# Shaping a minibinder against an Actinomycetes helix-hairpin-helix protein

The binder covers a patch of strands, loops and a short helical stretch on its target, a helix-hairpin-helix domain-containing protein from Actinomycetes. All structures and outcomes here are computed, so each change in binding is a prediction rather than a measurement.

Target sequence: MTSLAQLRRTALSLPGTAERSTGPGTKSFTVRDKRFAALGKDGHVQLHLPAADADEVLAAHPTAERLTRGTTPIGVRLPIGDINGQQLNHWVRRAWLAHAPKRLAAQAQAADTAAAGEVGDLPRAIGGPATRALANVGITTLAQVAELSEAELLAMHGVGPKAVRLLGEALVATGHRPKG

Starting minibinder, 72 residues: SAEEVEAIYEIVQFGFEDTSSAFDDIEDALIEAGSEEAARLLRIVKRIYARISRIMNRILDRLAREAERLAQ

Computed backbone of the complex, before any changes:
Amino acid sequence: MTSLAQLRRTALSLPGTAERSTGPGTKSFTVRDKRFAALGKDGHVQLHLPAADADEVLAAHPTAERLTRGTTPIGVRLPIGDINGQQLNHWVRRAWLAHAPKRLAAQAQAADTAAAGEVGDLPRAIGGPATRALANVGITTLAQVAELSEAELLAMHGVGPKAVRLLGEALVATGHRPKG
Amino acid sequence: SAEEVEAIYEIVQFGFEDTSSAFDDIEDALIEAGSEEAARLLRIVKRIYARISRIMNRILDRLAREAERLAQ
Repeated sequence: MTSLAQLRRTALSLPGTAERSTGPGTKSFTVRDKRFAALGKDGHVQLHLPAADADEVLAAHPTAERLTRGTTPIGVRLPIGDINGQQLNHWVRRAWLAHAPKRLAAQAQAADTAAAGEVGDLPRAIGGPATRALANVGITTLAQVAELSEAELLAMHGVGPKAVRLLGEALVATGHRPKG
Repeated sequence: SAEEVEAIYEIVQFGFEDTSSAFDDIEDALIEAGSEEAARLLRIVKRIYARISRIMNRILDRLAREAERLAQ
């Protein structure tokens, strides 16, 4: 059952997001003080979405209603129990993207691309710059890293001695044999 | 009434959100134009405005709770 706890987890995972209480029993989530999601005391989640996204939610969820400011549509509302966690995560992120400052939204999308490039087994501890440098040459797994020497790794711009050491440790820990 | 306080809250919050979006757009344009000092000053204005908005929201939230309690 989707709940406030799941809404909070999803919303607060997004950069620049804070929670505030607004009125009796309402919990709102803001990015740089602009609301993008809320849960009212009636158990309805509110999602501040662009019209096209709102239309999609309304088409997919019979209990969803358009959320308006006067006559101006601002999003949707629906019982939180009527949306599963994967759908909630998707629409909360869409709401956040619509309200986040452009610079912050671009940073988050760049970080997601870097994290998606970590789909393999590279250790997070090597950092974003090293992960991106390796991904730029098609290296996303420890098996691929094992095919390179320390000297070859160090030669990559953005891959420093600390990253090379951490990669070597990960190779040993996962049973790969570093080339040297 | 509780309804009147809620309406005032929504007007205030939407006004803040509209203004904040405009400030964000202006800041982005200033950065793209290389006007670093102007962007810094705008960020200070944005912080002050956000603080005032949070204070106003807290006061309106308290008024809404009191209005609802009195209507019980």

Each round makes replacements in the reference, meaning the best design so far.

## Round 1: Y9G and F14L

Q: The starting design has no reliable placement on the target, so its contacts are unknown. What happens when Y9G and F14L remove two aromatic rings from helix 1?

A: Predicted binding is weaker. Placement stays uncertain, leaving no contacts to explain why.

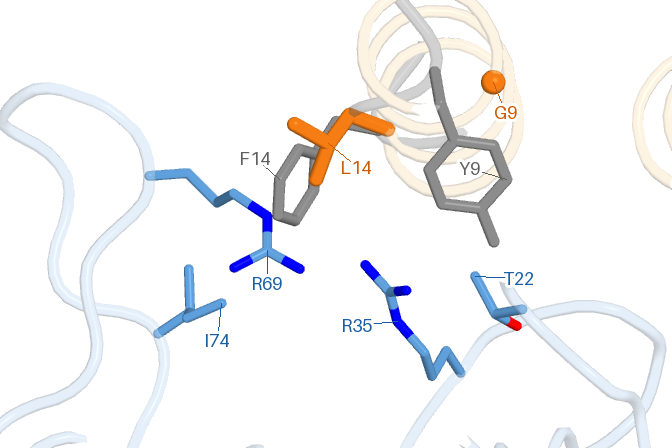
F14L and Y9G with target T22, R35, R69 and I74; old side chains are gray, new ones orange and target residues blue. Dashes in these pictures mark polar contacts in a single prediction; a bond that most other predictions lack is treated as absent in the text.

## Round 2: E10D and D24A

Q: On helix 1, E10D shortens one acid and D24A removes another. How does the design fare?

A: It ranks lower, again without a dependable binding position.

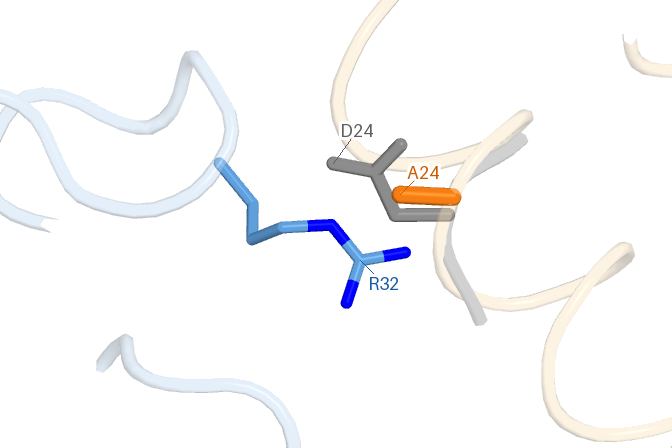
D24A with target R32, the old binder overlaid on the new pose.

## Round 3: E10N and R54Y

Q: What if E10N neutralizes an acid on helix 1, while R54Y trades a positive charge for a ring on helix 2?

A: The result is a predicted loss, and the interface remains unresolved.

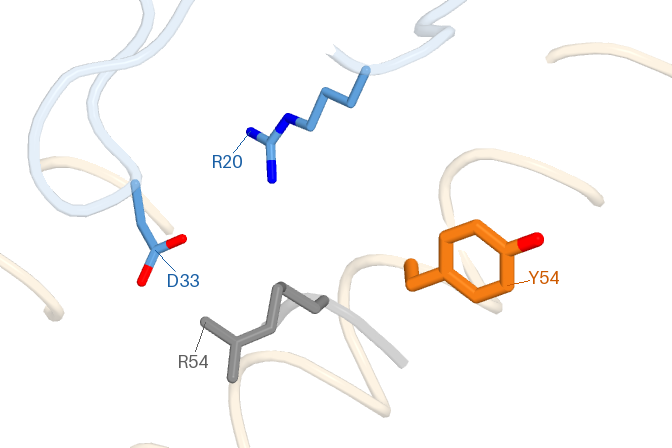
R54Y with target R20 and D33.

## Round 4: E10L and D61L

Q: E10L and D61L turn an acid on each helix into hydrophobic leucine. What follows?

A: This design is expected to be a weaker binder. Its docking is too uncertain to interpret.

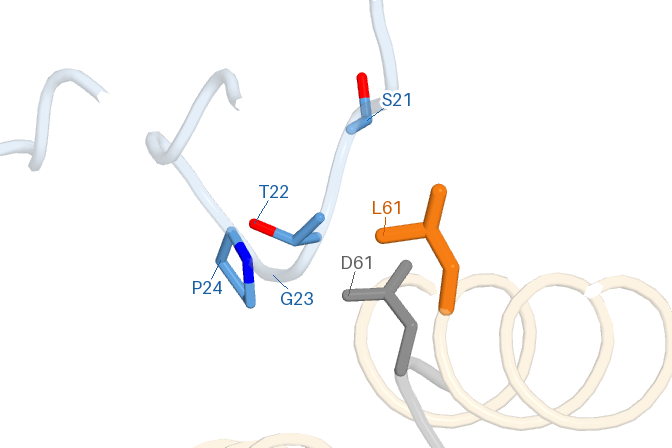
D61L with target S21, T22, G23 and P24.

## Round 5: F14D and D28L

Q: Along helix 1, F14D adds an acid and D28L takes one away. Does the exchange matter?

A: Predicted binding weakens, with no trustworthy contacts to supply a reason.

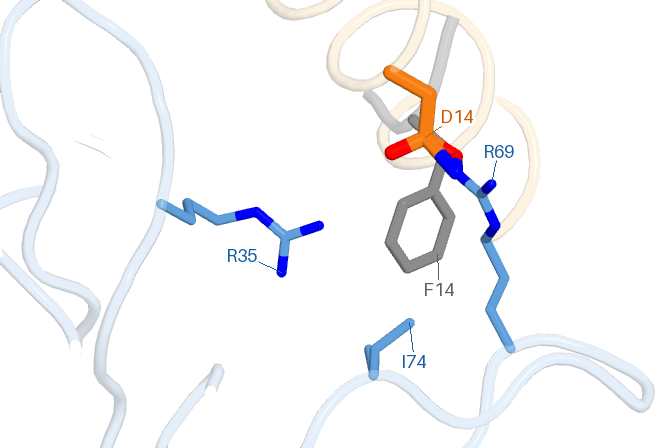
F14D with target R35, R69 and I74.

## Round 6: F14V and R65E

Q: F14V shrinks a hydrophobic side chain on helix 1, and R65E reverses a charge on helix 2. Where does this pair rank?

A: Lower, still without a clear placement. The starting design remains the reference.

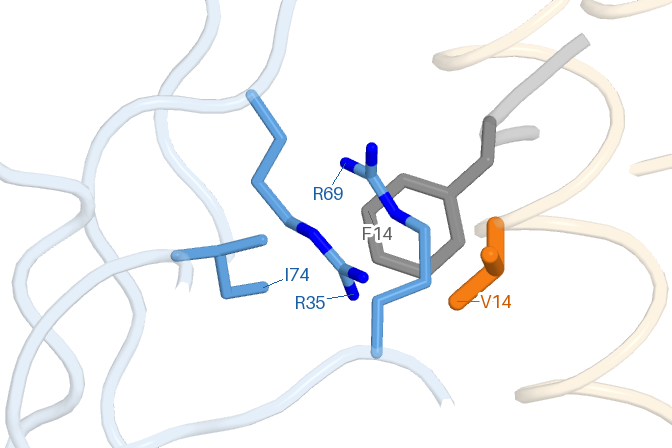
F14V with target R35, R69 and I74.

## Round 7: I11T and K46E

Q: I11T makes a helix 1 position polar, and K46E reverses a charge on helix 2. What is the effect?

A: A predicted gain, and both replacements carry forward. The binder now has a credible placement, with E46 forming a salt bridge to target R32 and T11 making no lasting contact. Relieving repulsion near that arginine may help, though neither replacement is tested alone.

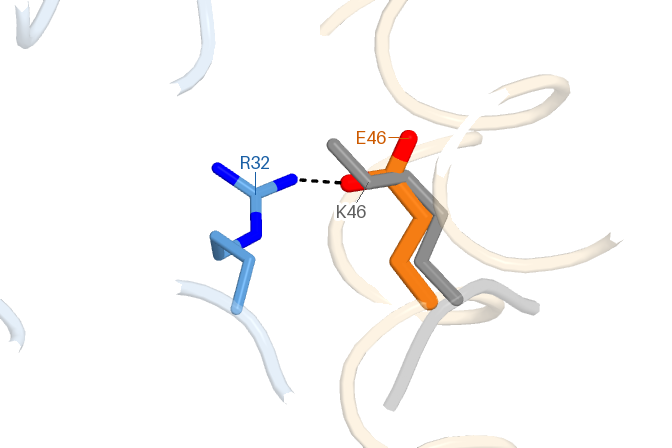
K46E with target R32.

## Round 8: D18K and R65L

Q: Binder D18, on helix 1, forms a salt bridge with target R69, while R65, on helix 2, has no regular partner. What do D18K and R65L do?

A: Predicted binding is weaker, and the placement becomes unreliable again. Lysine may repel target R69, although L65 could also contribute.

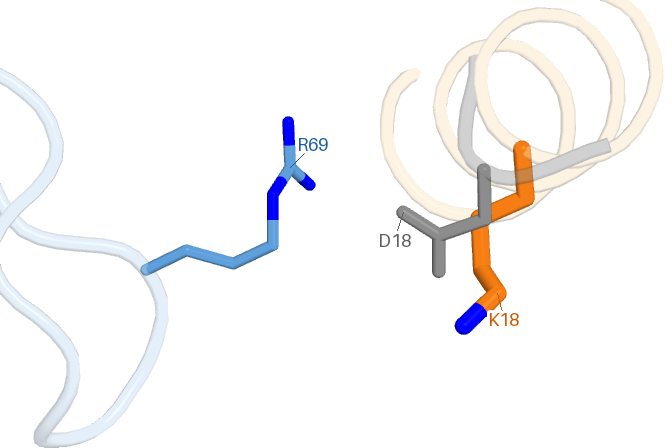
D18K with target R69.

## Round 9: Q13E and F16H

Q: On helix 1, Q13 rests against target R35 and F16 makes no persistent contact. How do Q13E and F16H compare with the reference?

A: They bring a large predicted gain and become part of the reference. The binder shifts: E13 forms salt bridges with target R20 and R35, and H16 lies against target D33. Binder E17 pairs with target R69, and binder S20 hydrogen-bonds to the backbone of target R32, while binder E10 and F14 each lose a contact. Better polar matching plausibly helps, but the credit cannot be divided.

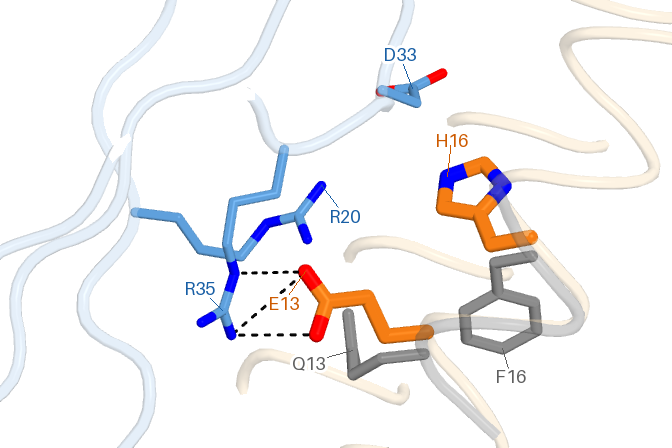
Q13E and F16H with target R20, D33 and R35.

## Round 10: E13Q and I31R

Q: E13Q neutralizes the acid bridging target R20 and R35. I31R adds a positive charge at a helix 1 position with no stable contact. What results?

A: The design ranks higher and becomes the reference. Q13 hydrogen-bonds to the backbone of target D33 and touches target R35. Binder R31 leans on target R103 despite their like charges. Binder E10 and E17 now bridge to target R35, and binder F14 regains target I74. These rearrangements may outweigh the lost bridges, so position 13 apparently need not be acidic.

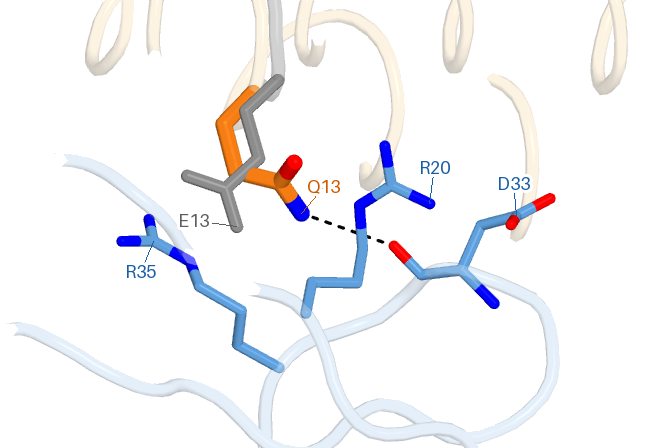
E13Q with target R20, D33 and R35.

## Round 11: D24Y and N57E

Q: On helix 1, D24 forms salt bridges with target R32 and K34. On helix 2, N57 hydrogen-bonds with target R20 and D33. What comes of D24Y and N57E?

A: A predicted loss. Y24 hydrogen-bonds to the backbone of target K102 and R103 but gives up the salt bridges. E57 pairs with target R20 yet sits near the negative target D33. Lost charge pairing, new repulsion or both may be responsible.

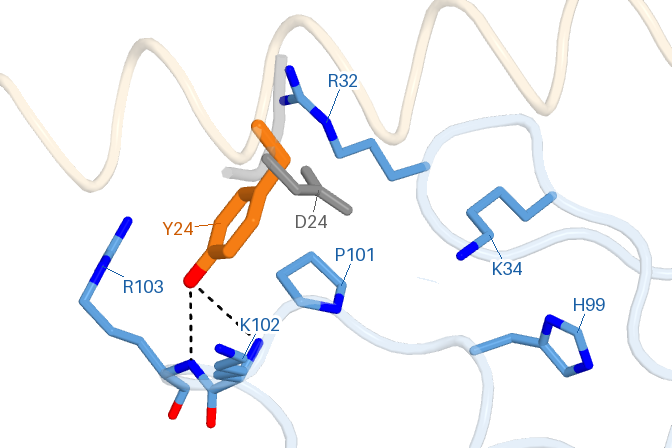
D24Y with target R32, K34, H99, P101, K102 and R103.

## Round 12: Y9I and D18E

Q: On helix 1, Y9 lies against target T22 and D18 pairs with target R69. What do the smaller Y9I and longer D18E change?

A: Predicted binding is about the same, so the reference stands. I9 only grazes target T22, and E18 loses the bridge. Binder E10 picks up target R69, perhaps compensating.

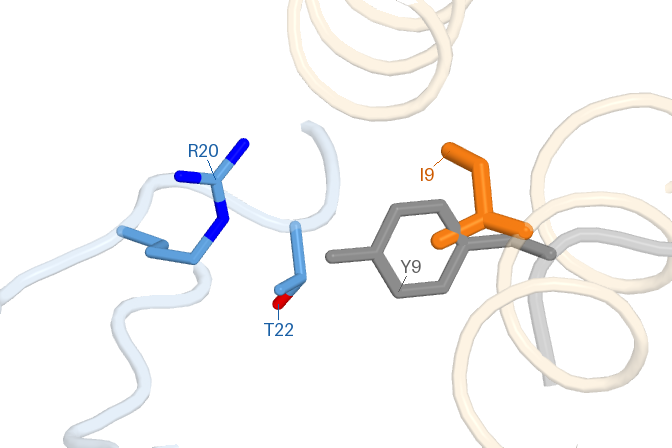
Y9I with target R20 and T22.

## Round 13: E10D and E68N

Q: E10, on helix 1, bridges to target R35, and E68, on helix 2, touches target P24. What happens with the shorter side chains of E10D and E68N?

A: The ranking is essentially unchanged, and neither is kept. D10 holds the bridge and N68 meets target G23 and P24, suggesting that both preserve the old roles.

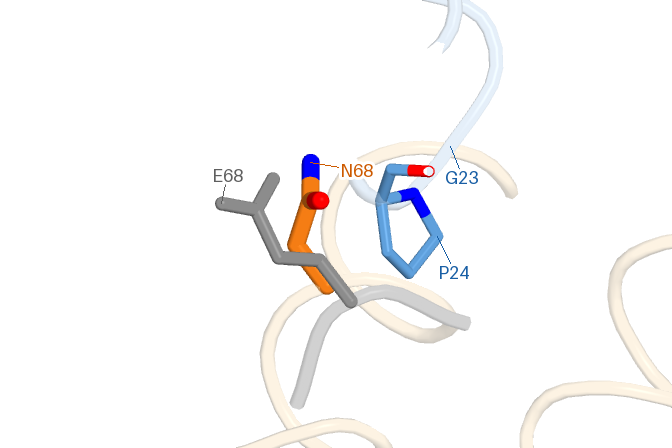
E68N with target G23 and P24.

## Round 14: H16Y and E27I

Q: On helix 1, H16 hydrogen-bonds to target D33 and E27 forms a salt bridge with target R32. How do H16Y and E27I fare?

A: The design is expected to be a weaker binder. Y16 keeps the hydrogen bond, but I27 scarcely reaches target R32, and binder N57 loses its bond to target D33. The missing salt bridge is a plausible cause, though tyrosine's bulk may matter too.

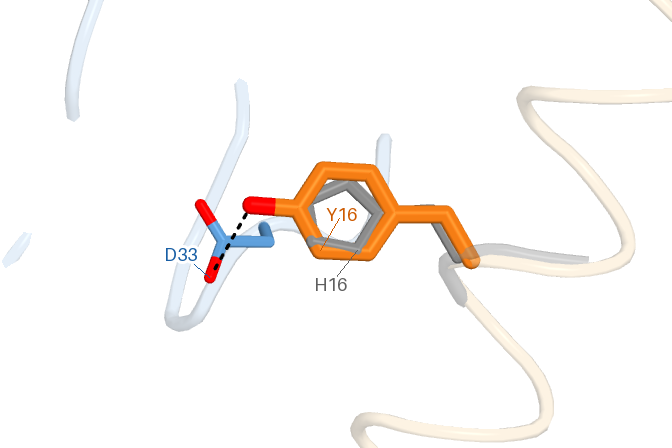
H16Y with target D33.

## Round 15: Q13G and F14W

Q: On helix 1, Q13 contacts target D33 and R35, while F14 sits against target R69 and I74. What if Q13G removes one side chain and F14W enlarges the other?

A: The pair ranks lower. W14 keeps the same partners, whereas G13 loses contact. That loss, or glycine's tendency to loosen helices, could explain the result.

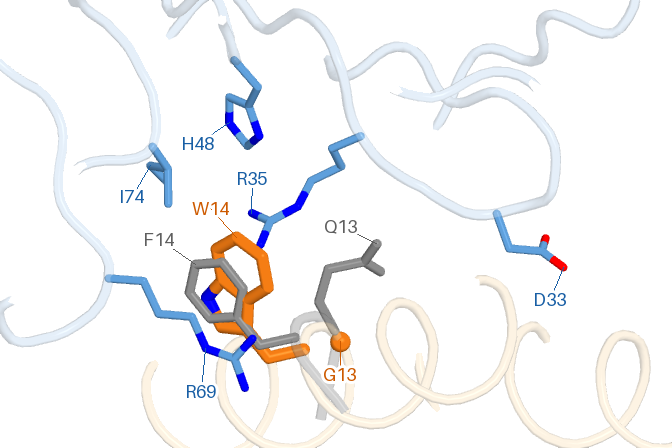
F14W and Q13G with target D33, R35, H48, R69 and I74.

## Round 16: E6W and S20E

Q: On helix 1, E6 pairs with target K41, and S20 nestles against target R32 and K34, bonding to the former's backbone. What follows from E6W and S20E?

A: There is no appreciable predicted change, and the reference stays. W6 covers target T22, G23 and P24. E20 takes over the bridges to target R32 and K34 from binder D24, which turns to target K102. The new contacts may simply offset those lost.

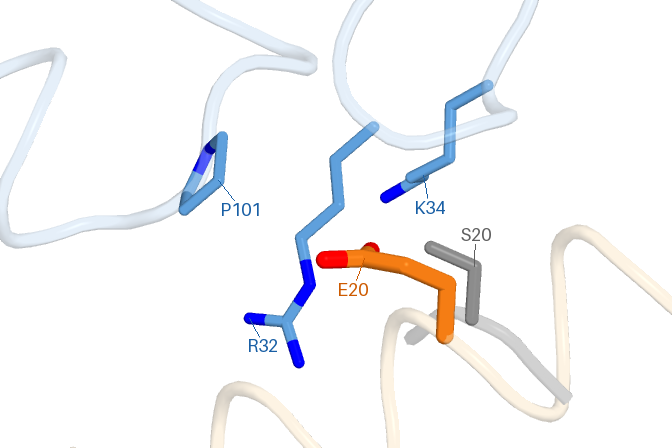
S20E with target R32, K34 and P101.

## The resulting design

The best design comes from round 10. It carries I11T, F16H, I31R and K46E, with position 13 back to glutamine, and its predicted binding is far stronger than the start's.

Final sequence: SAEEVEAIYETVQFGHEDTSSAFDDIEDALREAGSEEAARLLRIVERIYARISRIMNRILDRLAREAERLAQ

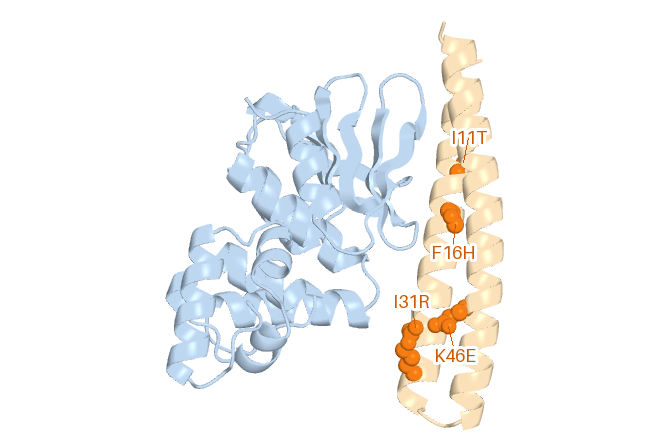
The final complex, with the target pale blue, the binder pale orange and side chains that differ from the start as orange spheres.

## What this target wants

The predictions favor binder acids facing the target's basic residues: E10 and E17 at target R35, D18 at target R69, D24 at target R32 and K34, and E27 at target R32. E46 arrives with a predicted gain, though its bridge does not persist in the final model.

Target D33 suits neutral hydrogen-bond donors, supplied by binder Q13, H16, Y49, S53 and N57. Binder F14 adds hydrophobic contact with target I74, while binder positions 6, 9, 20 and 68 appear more tolerant.

Because replacements come in pairs, the cautions are inferences: avoid a positive charge at binder position 18, glycine at 13, an acid at 57, and removing the acids at 24 or 27.